Shaping a minibinder against an HxlR family regulator

The binder covers a mostly helical surface, extending onto nearby strands and loops, of an HxlR family transcriptional regulator from Burkholderiaceae. All structures and binding outcomes here are computed predictions, and none comes from an assay.

Target sequence: MLHGIMTTNASDPRTCSIASTLSLIGEKWTILILRDVFHGVTRFDDFLRRLECSPAVLSARLRTLTDAGLLRKVGYREPGERERFEYRPTRAAVDLLPVLVGLMQWGDCHMAPDGGPVEIRSRANGKLVRAALVDEDGAEVSPRDMQVIPVQKRAGG

Starting binder, 88 residues: DEEEDERFEEDAEELKALIEMFKYEFENNPDNISEEARELFERLAELYEENPDDREAIDEMFDMFDELIDLFAEHYDRAEEEEFRRRR

A model of the two together, with the target as the first chain:
């Protein structure tokens, strides 16, 4: 009975949440589009000017992000103007900000000998912002103290 | 009037930029372009040459670009899938 032994278990790498996320955003251009969305870029031609990808690649990646619910294509019309379409982030996309900041931090540290070109700062107090591991109380956790523990089997899953 | 002129000029610049960027793709990456997308872009480029200052034509051309973007996405995904399968 081959189908009986093919049930998902906690250690199966094909079911891990990271792998699922990468099936959606695991391409370079998808991440760079999200970066530019968080810089306030909303229009197709602005994405093209900022990115070095072709119109075909950009079209495909924007469609993927929209179909997956990370962007929404929003119609916008001022009185007496044509309808314009913009790509805006959803809450799901905003939840990826710590990942993007983490990518930037790693790149600045390991690939930018003179430091990175951009800083992230709090609007409230101007202080530098960085991505970190925190526990349920908000205390920072050292990577060497982190452990991965499988979650027990769930009935409705 | 001054605000309306700025909006028109902005739309015209956006349209020109889009046409130039897609024309570059057409000329340098023809395999990324379906026949349907090619025909649509050709009609769009003709409309632009004939009606560069017509607000209604500009609106129509942006509608055609929305369709063109969808056509590019559909075709590119198919072509990329085929290339990936061949390289395995």
């Amino acid at each position: 009975m081959l189908h009986g032994i093919m049930t998902t278990n906690a250690s199966d790498p094909r079911t891990c949440s990271i792998a699922s996320t990468l099936s959606l955003i695991g391409e370079k251009w998808t991440i760079l589009i999200l970066r530019d969305v968080f810089h306030g870029v909303t229009r197709f031609d602005d994405f093209l000017r900022r990115l070095e990808c072709s119109p075909a690649v950009l079209s495909a990646r924007l469609r993927t992000l929209t179909d997956a619910g990370l962007l929404r294509k929003v119609g916008y019309r001022e009185p007496g103007e044509r309808e314009r379409f913009e790509y805006r982030p959803t809450r799901a996309a905003v939840d990826l900000l710590p990942v993007l900041v983490g990518l930037m931090q790693w790149g600045d540290c390991h690939m930018a000998p003179d430091g990175g070109p951009v800083e992230i700062r709090s609007r409230a107090n101007g202080k530098l912002v960085r991505a970190a591991l925190v526990d349920e109380d908000g205390a920072e956790v050292s990577p060497r103290d982190m452990q991965v523990i499988p979650v027990q089997k769930r009935a409705g899953g | 009037d001054e605000e309306e002129d700025e909006r028109f000029e902005e739309d015209a610049e956006e349209l020109k930029a889009l046409i130039e960027m897609f024309k570059y793709e057409f000329e340098n990456n023809p395999d990324n372009i379906s026949e349907e997308a090619r025909e649509l872009f050709e009609r769009l480029a003709e409309l632009y040459e004939e009606n560069p200052d017509d607000r209604e034509a500009i609106d129509e051309m942006f509608d055609m670009f929305d369709e063109l973007i969808d056509l590019f996405a559909e075709h590119y995904d198919r072509a990329e899938e085929e290339e990936f399968r061949r390289r395995r």

The binder meets this surface mainly through its first and third helices. Each variant is made from the best design so far and compared with it. Replacements are always in the binder, and target residues are identified as such.

Q: Does Phe62→Leu improve predicted binding?

A: Yes, it improves, and Leu62 is carried forward. Both side chains, on the third helix, rest against target Arg82. The smaller, more flexible leucine may fit better, though the contacts alone do not show why.

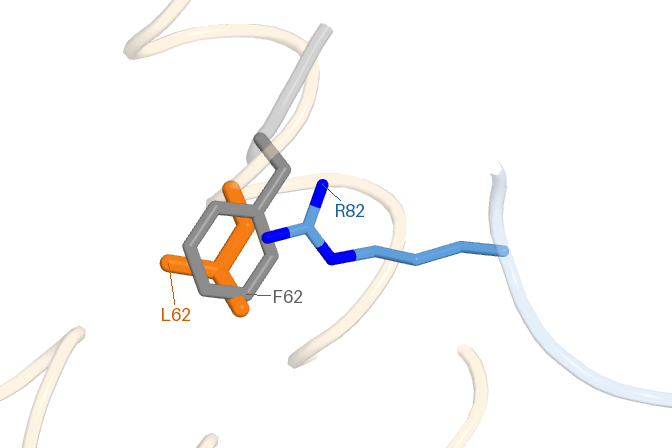
Phe62→Leu beside target Arg82, with the old side chain gray, the new one orange and target residues blue. Only one of the repeated predictions is pictured each time, with dashes for its possible hydrogen bonds; a bond that most other predictions lack is treated as absent in the text.

Q: Does Phe22→Trp raise, lower or preserve predicted binding?

A: It lowers it sharply. On the first helix, Phe22 lies against target Phe44 and Pro55, a natural nonpolar pairing. With tryptophan, the binder has no reliable modelled placement, suggesting that the larger ring does not fit.

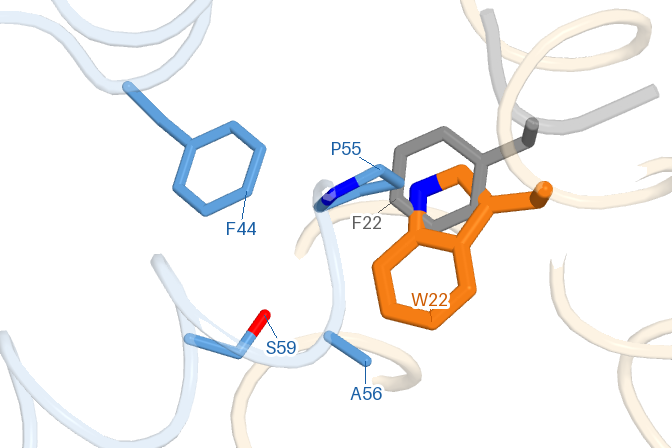
Phe22→Trp with target Phe44, Pro55, Ala56 and Ser59.

Q: Is Ile69→Leu + Asp77→Glu expected to help or hurt?

A: It hurts. On the third helix, Ile69 sits against target Phe44 and Ser59, while Asp77 only grazes target Ala60. The variant's position is uncertain. Isoleucine's branched shape may matter, but either replacement could be responsible.

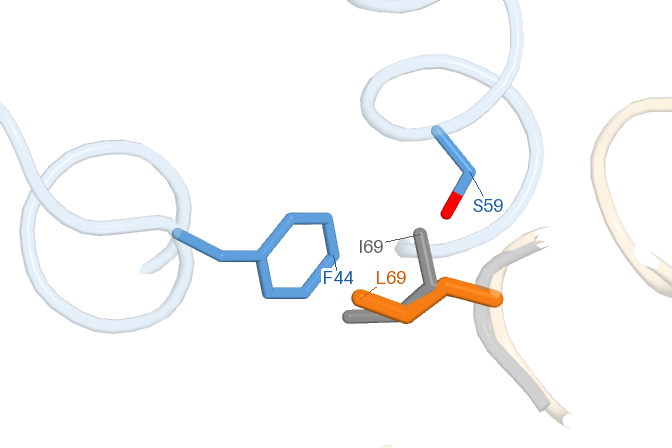
Ile69→Leu with target Phe44 and Ser59.

Q: Does Asp70→Ser + Phe72→His improve predicted binding?

A: No, it declines greatly. On the third helix, Asp70 brushes target Arg63 and Lys73, and Phe72 covers target Ala56. No dependable arrangement emerges for the variant. Losing a negative charge near basic residues could be costly, as could putting a polar ring against alanine.

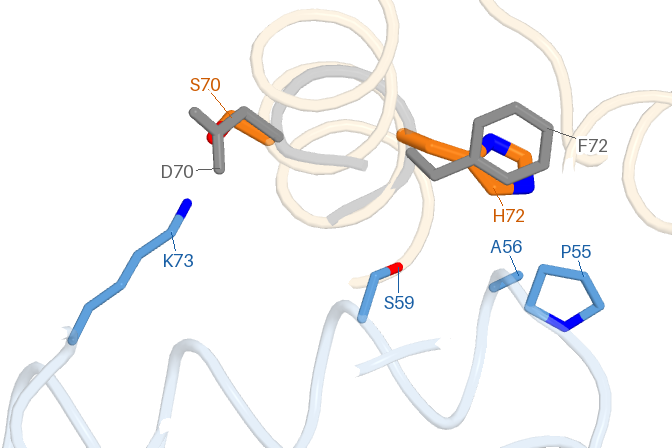
Phe72→His and Asp70→Ser with target Pro55, Ala56, Ser59 and Lys73.

Q: Does Glu4→Leu + Tyr76→Phe raise, lower or preserve predicted binding?

A: It roughly preserves it, and neither replacement is kept. Glu4 has no steady partner, and Leu4 just reaches target Glu81. On the third helix, Phe76 covers target Ala56, Val57 and Ala60 as tyrosine does, so the hydroxyl appears dispensable.

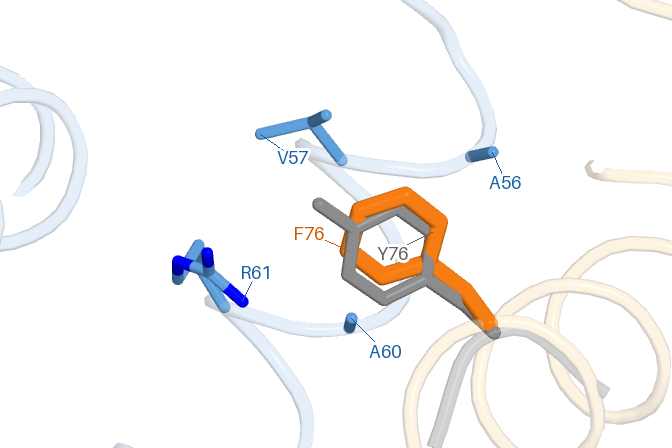
Tyr76→Phe with target Ala56, Val57, Ala60 and Arg61.

Q: Is Leu18→Trp expected to help or hurt?

A: It hurts badly. Leu18, on the first helix, nestles against target Phe44 and Asp45. Tryptophan leaves the binder without a clear position, probably because it crowds a space that suits leucine.

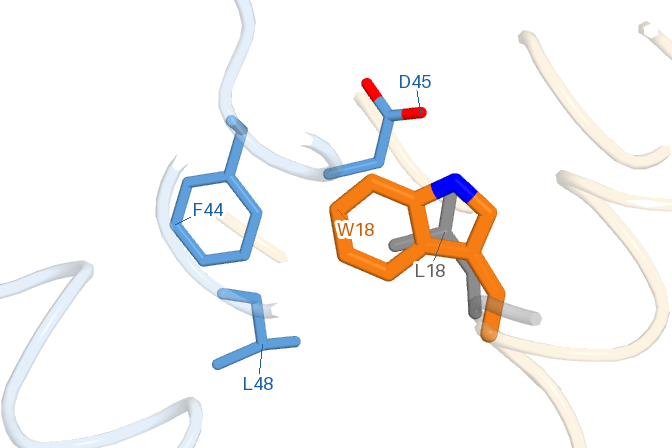
Leu18→Trp with target Phe44, Asp45 and Leu48.

Q: Does Arg7→Glu + Glu25→Leu improve predicted binding?

A: No, it falls steeply. On the first helix, Arg7 lies against target Glu81, though also near the like-charged target Arg84, and Glu25 meets target Pro55. The variant cannot be placed reliably. Glu7 might repel target Glu81, but Leu25 could also be the cause.

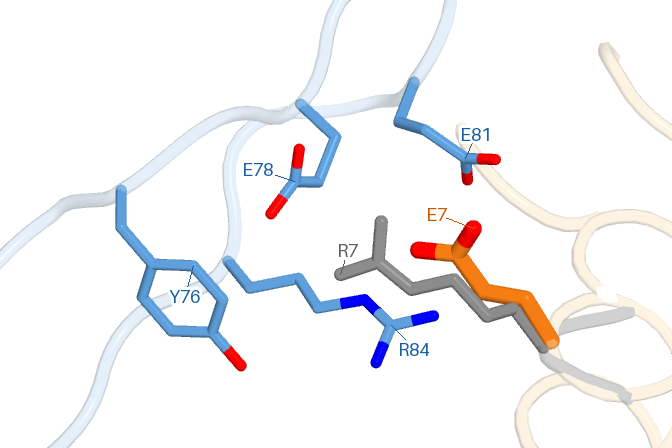
Arg7→Glu, overlaid on the earlier design's pose, with target Tyr76, Glu78, Glu81 and Arg84.

Q: Does Ala17→Phe + Tyr76→Thr raise, lower or preserve predicted binding?

A: It raises it greatly, and both replacements are carried forward. On the first helix, Ala17 hardly reaches target Arg49, whereas Phe17 spreads across target Asp45, Leu48 and Arg49. Thr76 gives up target Ala56 and Val57 but keeps Ala60. The ring plausibly fills unused space, although the two effects are not separated.

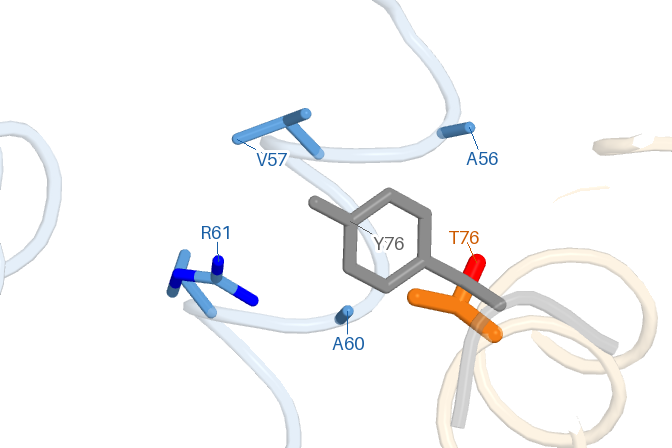
Tyr76→Thr with target Ala56, Val57, Ala60 and Arg61.

Q: Is Asp66→Phe + Ile69→Leu expected to help or hurt?

A: It hurts severely. On the third helix, Asp66 forms a salt bridge with target Arg82 and touches target Phe85, while Ile69 meets target Phe44 and Ser59. The variant has no trustworthy placement. Phenylalanine cannot form that bridge, and Leu69 again accompanies a decline, so both are suspect.

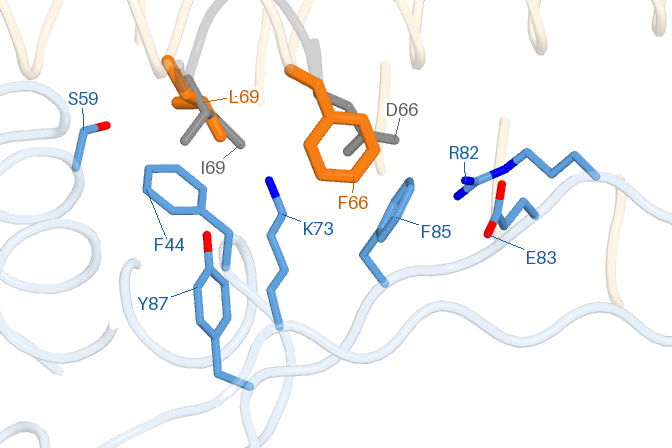
Asp66→Phe and Ile69→Leu with target Phe44, Ser59, Lys73, Arg82, Glu83, Phe85 and Tyr87.

Q: Does Asp63→Ser + Phe72→Tyr improve predicted binding?

A: No, it declines. On the third helix, Asp63 pairs with target Arg82, which neutral serine only skims. Tyr72 keeps target Ala56 and adds Pro55, but binder Ile69 loses target Ser59. The missing salt bridge or the shifted packing may outweigh the added contact.

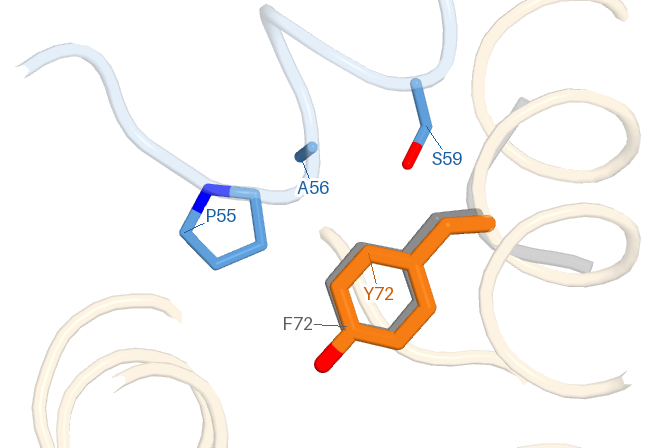
Phe72→Tyr with target Pro55, Ala56 and Ser59.

Q: Does Glu25→Met + Ala73→Ile raise, lower or preserve predicted binding?

A: It lowers it sharply. Glu25 touches target Pro55, and Ala73, on the third helix, sits against target Ser59 and Arg63. The variant's placement is unresolved. Isoleucine may hold the helices apart, though this also repeats a nonpolar replacement of Glu25.

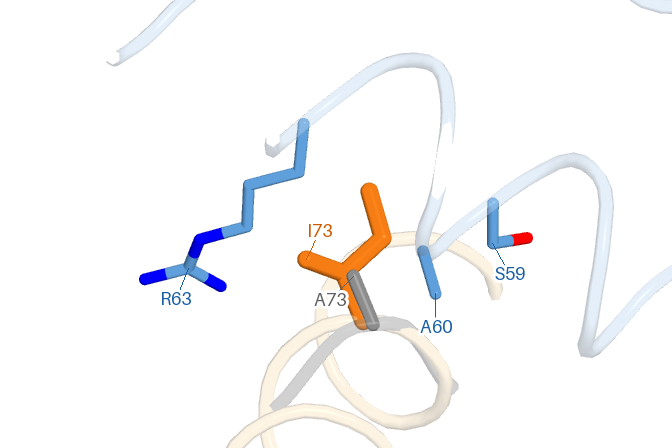
Ala73→Ile, overlaid on the earlier design's pose, with target Ser59, Ala60 and Arg63.

Q: Is Asp63→Glu + Thr76→Arg expected to help or hurt?

A: Neither, and the pair is not kept. Glu63 trades the salt bridge to target Arg82 for glancing contacts. Binder Asp66 also loses its bridge to that arginine, but binder Asp11 and Glu14 each gain one, perhaps compensating. Arg76 still touches target Ala60, while bringing positive charge near target Arg61.

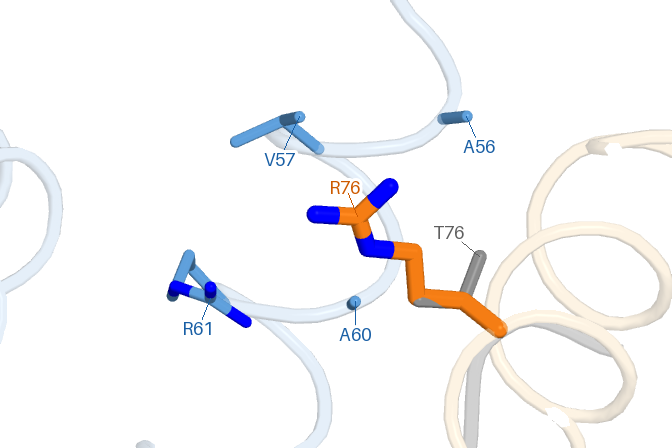
Thr76→Arg with target Ala56, Val57, Ala60 and Arg61.

Q: Does Leu62→Tyr + Asp66→Tyr improve predicted binding?

A: No, it drops greatly. Tyr62 loses leucine's contact with target Arg82. Tyr66 stays against target Phe85 and hydrogen-bonds to its backbone, and binder Phe65 gains target Phe44. These additions apparently cannot offset losing both the packing and Asp66's salt bridge at target Arg82.

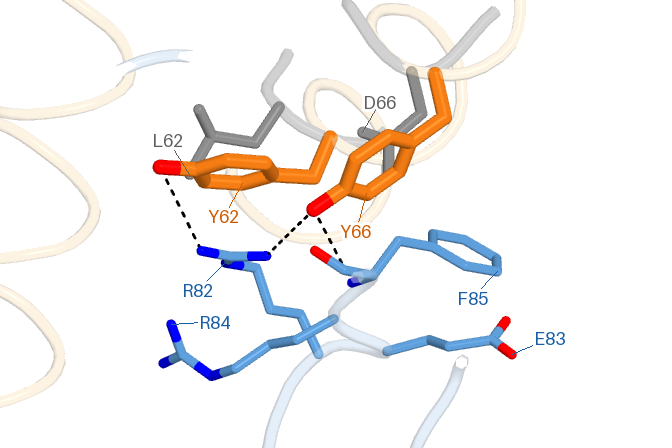
Asp66→Tyr and Leu62→Tyr with target Arg82, Glu83, Arg84 and Phe85.

Q: Does Phe17→Ala + Asp70→Glu raise, lower or preserve predicted binding?

A: It lowers it. Alanine gives up the ring's contacts with target Asp45, Leu48 and Arg49. Glu70 retains aspartate's salt bridge to target Lys73, and binder Glu14 gains one to target Arg82. The missing ring is therefore the likelier cause, though it is not tested alone.

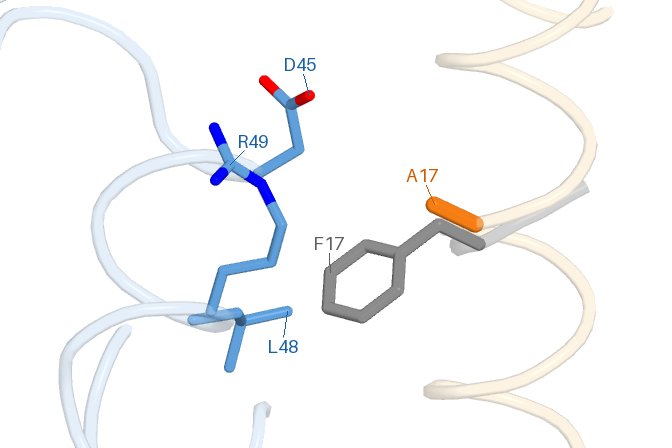
Phe17→Ala with target Asp45, Leu48 and Arg49.

Q: Is Leu62→Phe expected to help or hurt?

A: It hurts. The restored ring now leans on target Arg84 instead of Arg82. Although binder Arg7 no longer sits near the like-charged target Arg84, leucine again seems the better fit.

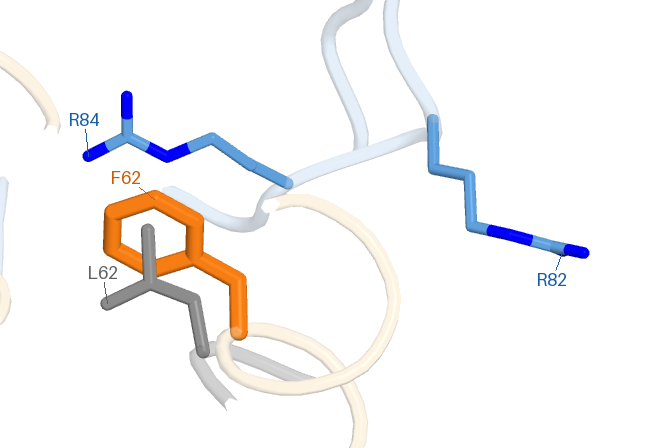
Leu62→Phe with target Arg82 and Arg84.

Q: Does Met21→Arg + Asp77→Leu improve predicted binding?

A: Yes, it improves, and both replacements are kept. On the first helix, Arg21 retains methionine's packing against target Leu48 and adds a hydrogen bond to the backbone of target Cys53. Leu77 settles onto target Ala60 and Arg63, which aspartate only brushes. Binder Asp70 gains a salt bridge to target Arg63, and binder Phe72 reaches target Pro55. Either replacement, or both, may drive the gain.

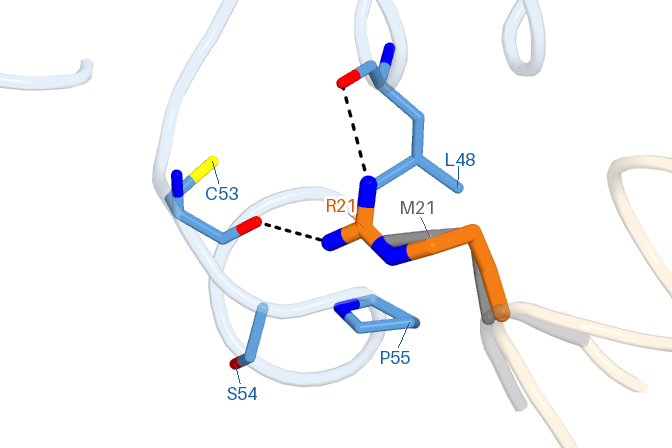
Met21→Arg with target Leu48, Cys53, Ser54 and Pro55.

The best design overall carries Ala17→Phe + Met21→Arg + Phe62→Leu + Tyr76→Thr + Asp77→Leu. It is predicted to bind far better than the starting binder, with a confidently modelled interface.

Final binder: DEEEDERFEEDAEELKFLIERFKYEFENNPDNISEEARELFERLAELYEENPDDREAIDEMLDMFDELIDLFAEHTLRAEEEEFRRRR

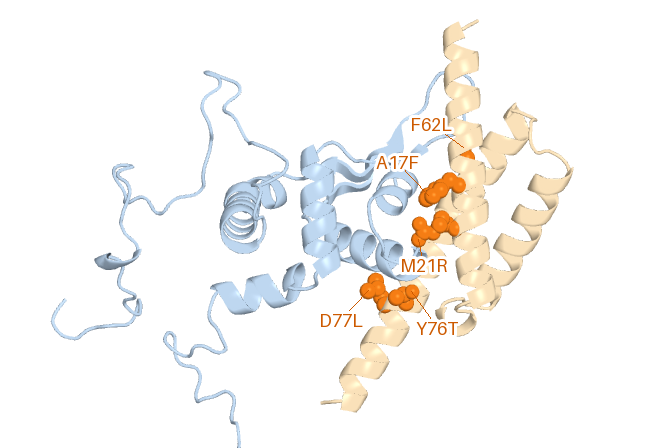
The final complex, with the target pale blue, the binder pale orange and side chains that differ from the start as orange spheres.

The predictions favor a closely fitted nonpolar center. Binder Leu18, Phe22 and Ile69 surround target Phe44, and Phe72 covers target Pro55 and Ala56. The improved designs add an aromatic ring at binder position 17 and a long hydrogen-bond donor at 21, both beside target Leu48, and leucine at 77 over target Ala60. Binder position 62 prefers leucine to phenylalanine, even without a steady contact in the final model, while 76 seems tolerant.

Around that center, the predictions favor complementary charges. Binder Asp11, Glu14, Asp63, Asp70 and Glu80 pair with target Arg84, Arg43, Arg82, Arg63 and Arg61 respectively, and binder Arg7 pairs with target Glu81.

The clearest thing to avoid is tryptophan at binder position 18 or 22. Paired replacements also suggest, less certainly, avoiding aromatics at 66, leucine at 69, polar rings at 72, bulk at 73, nonpolar residues at 25 and the loss of charge partners at 7, 63 or 70.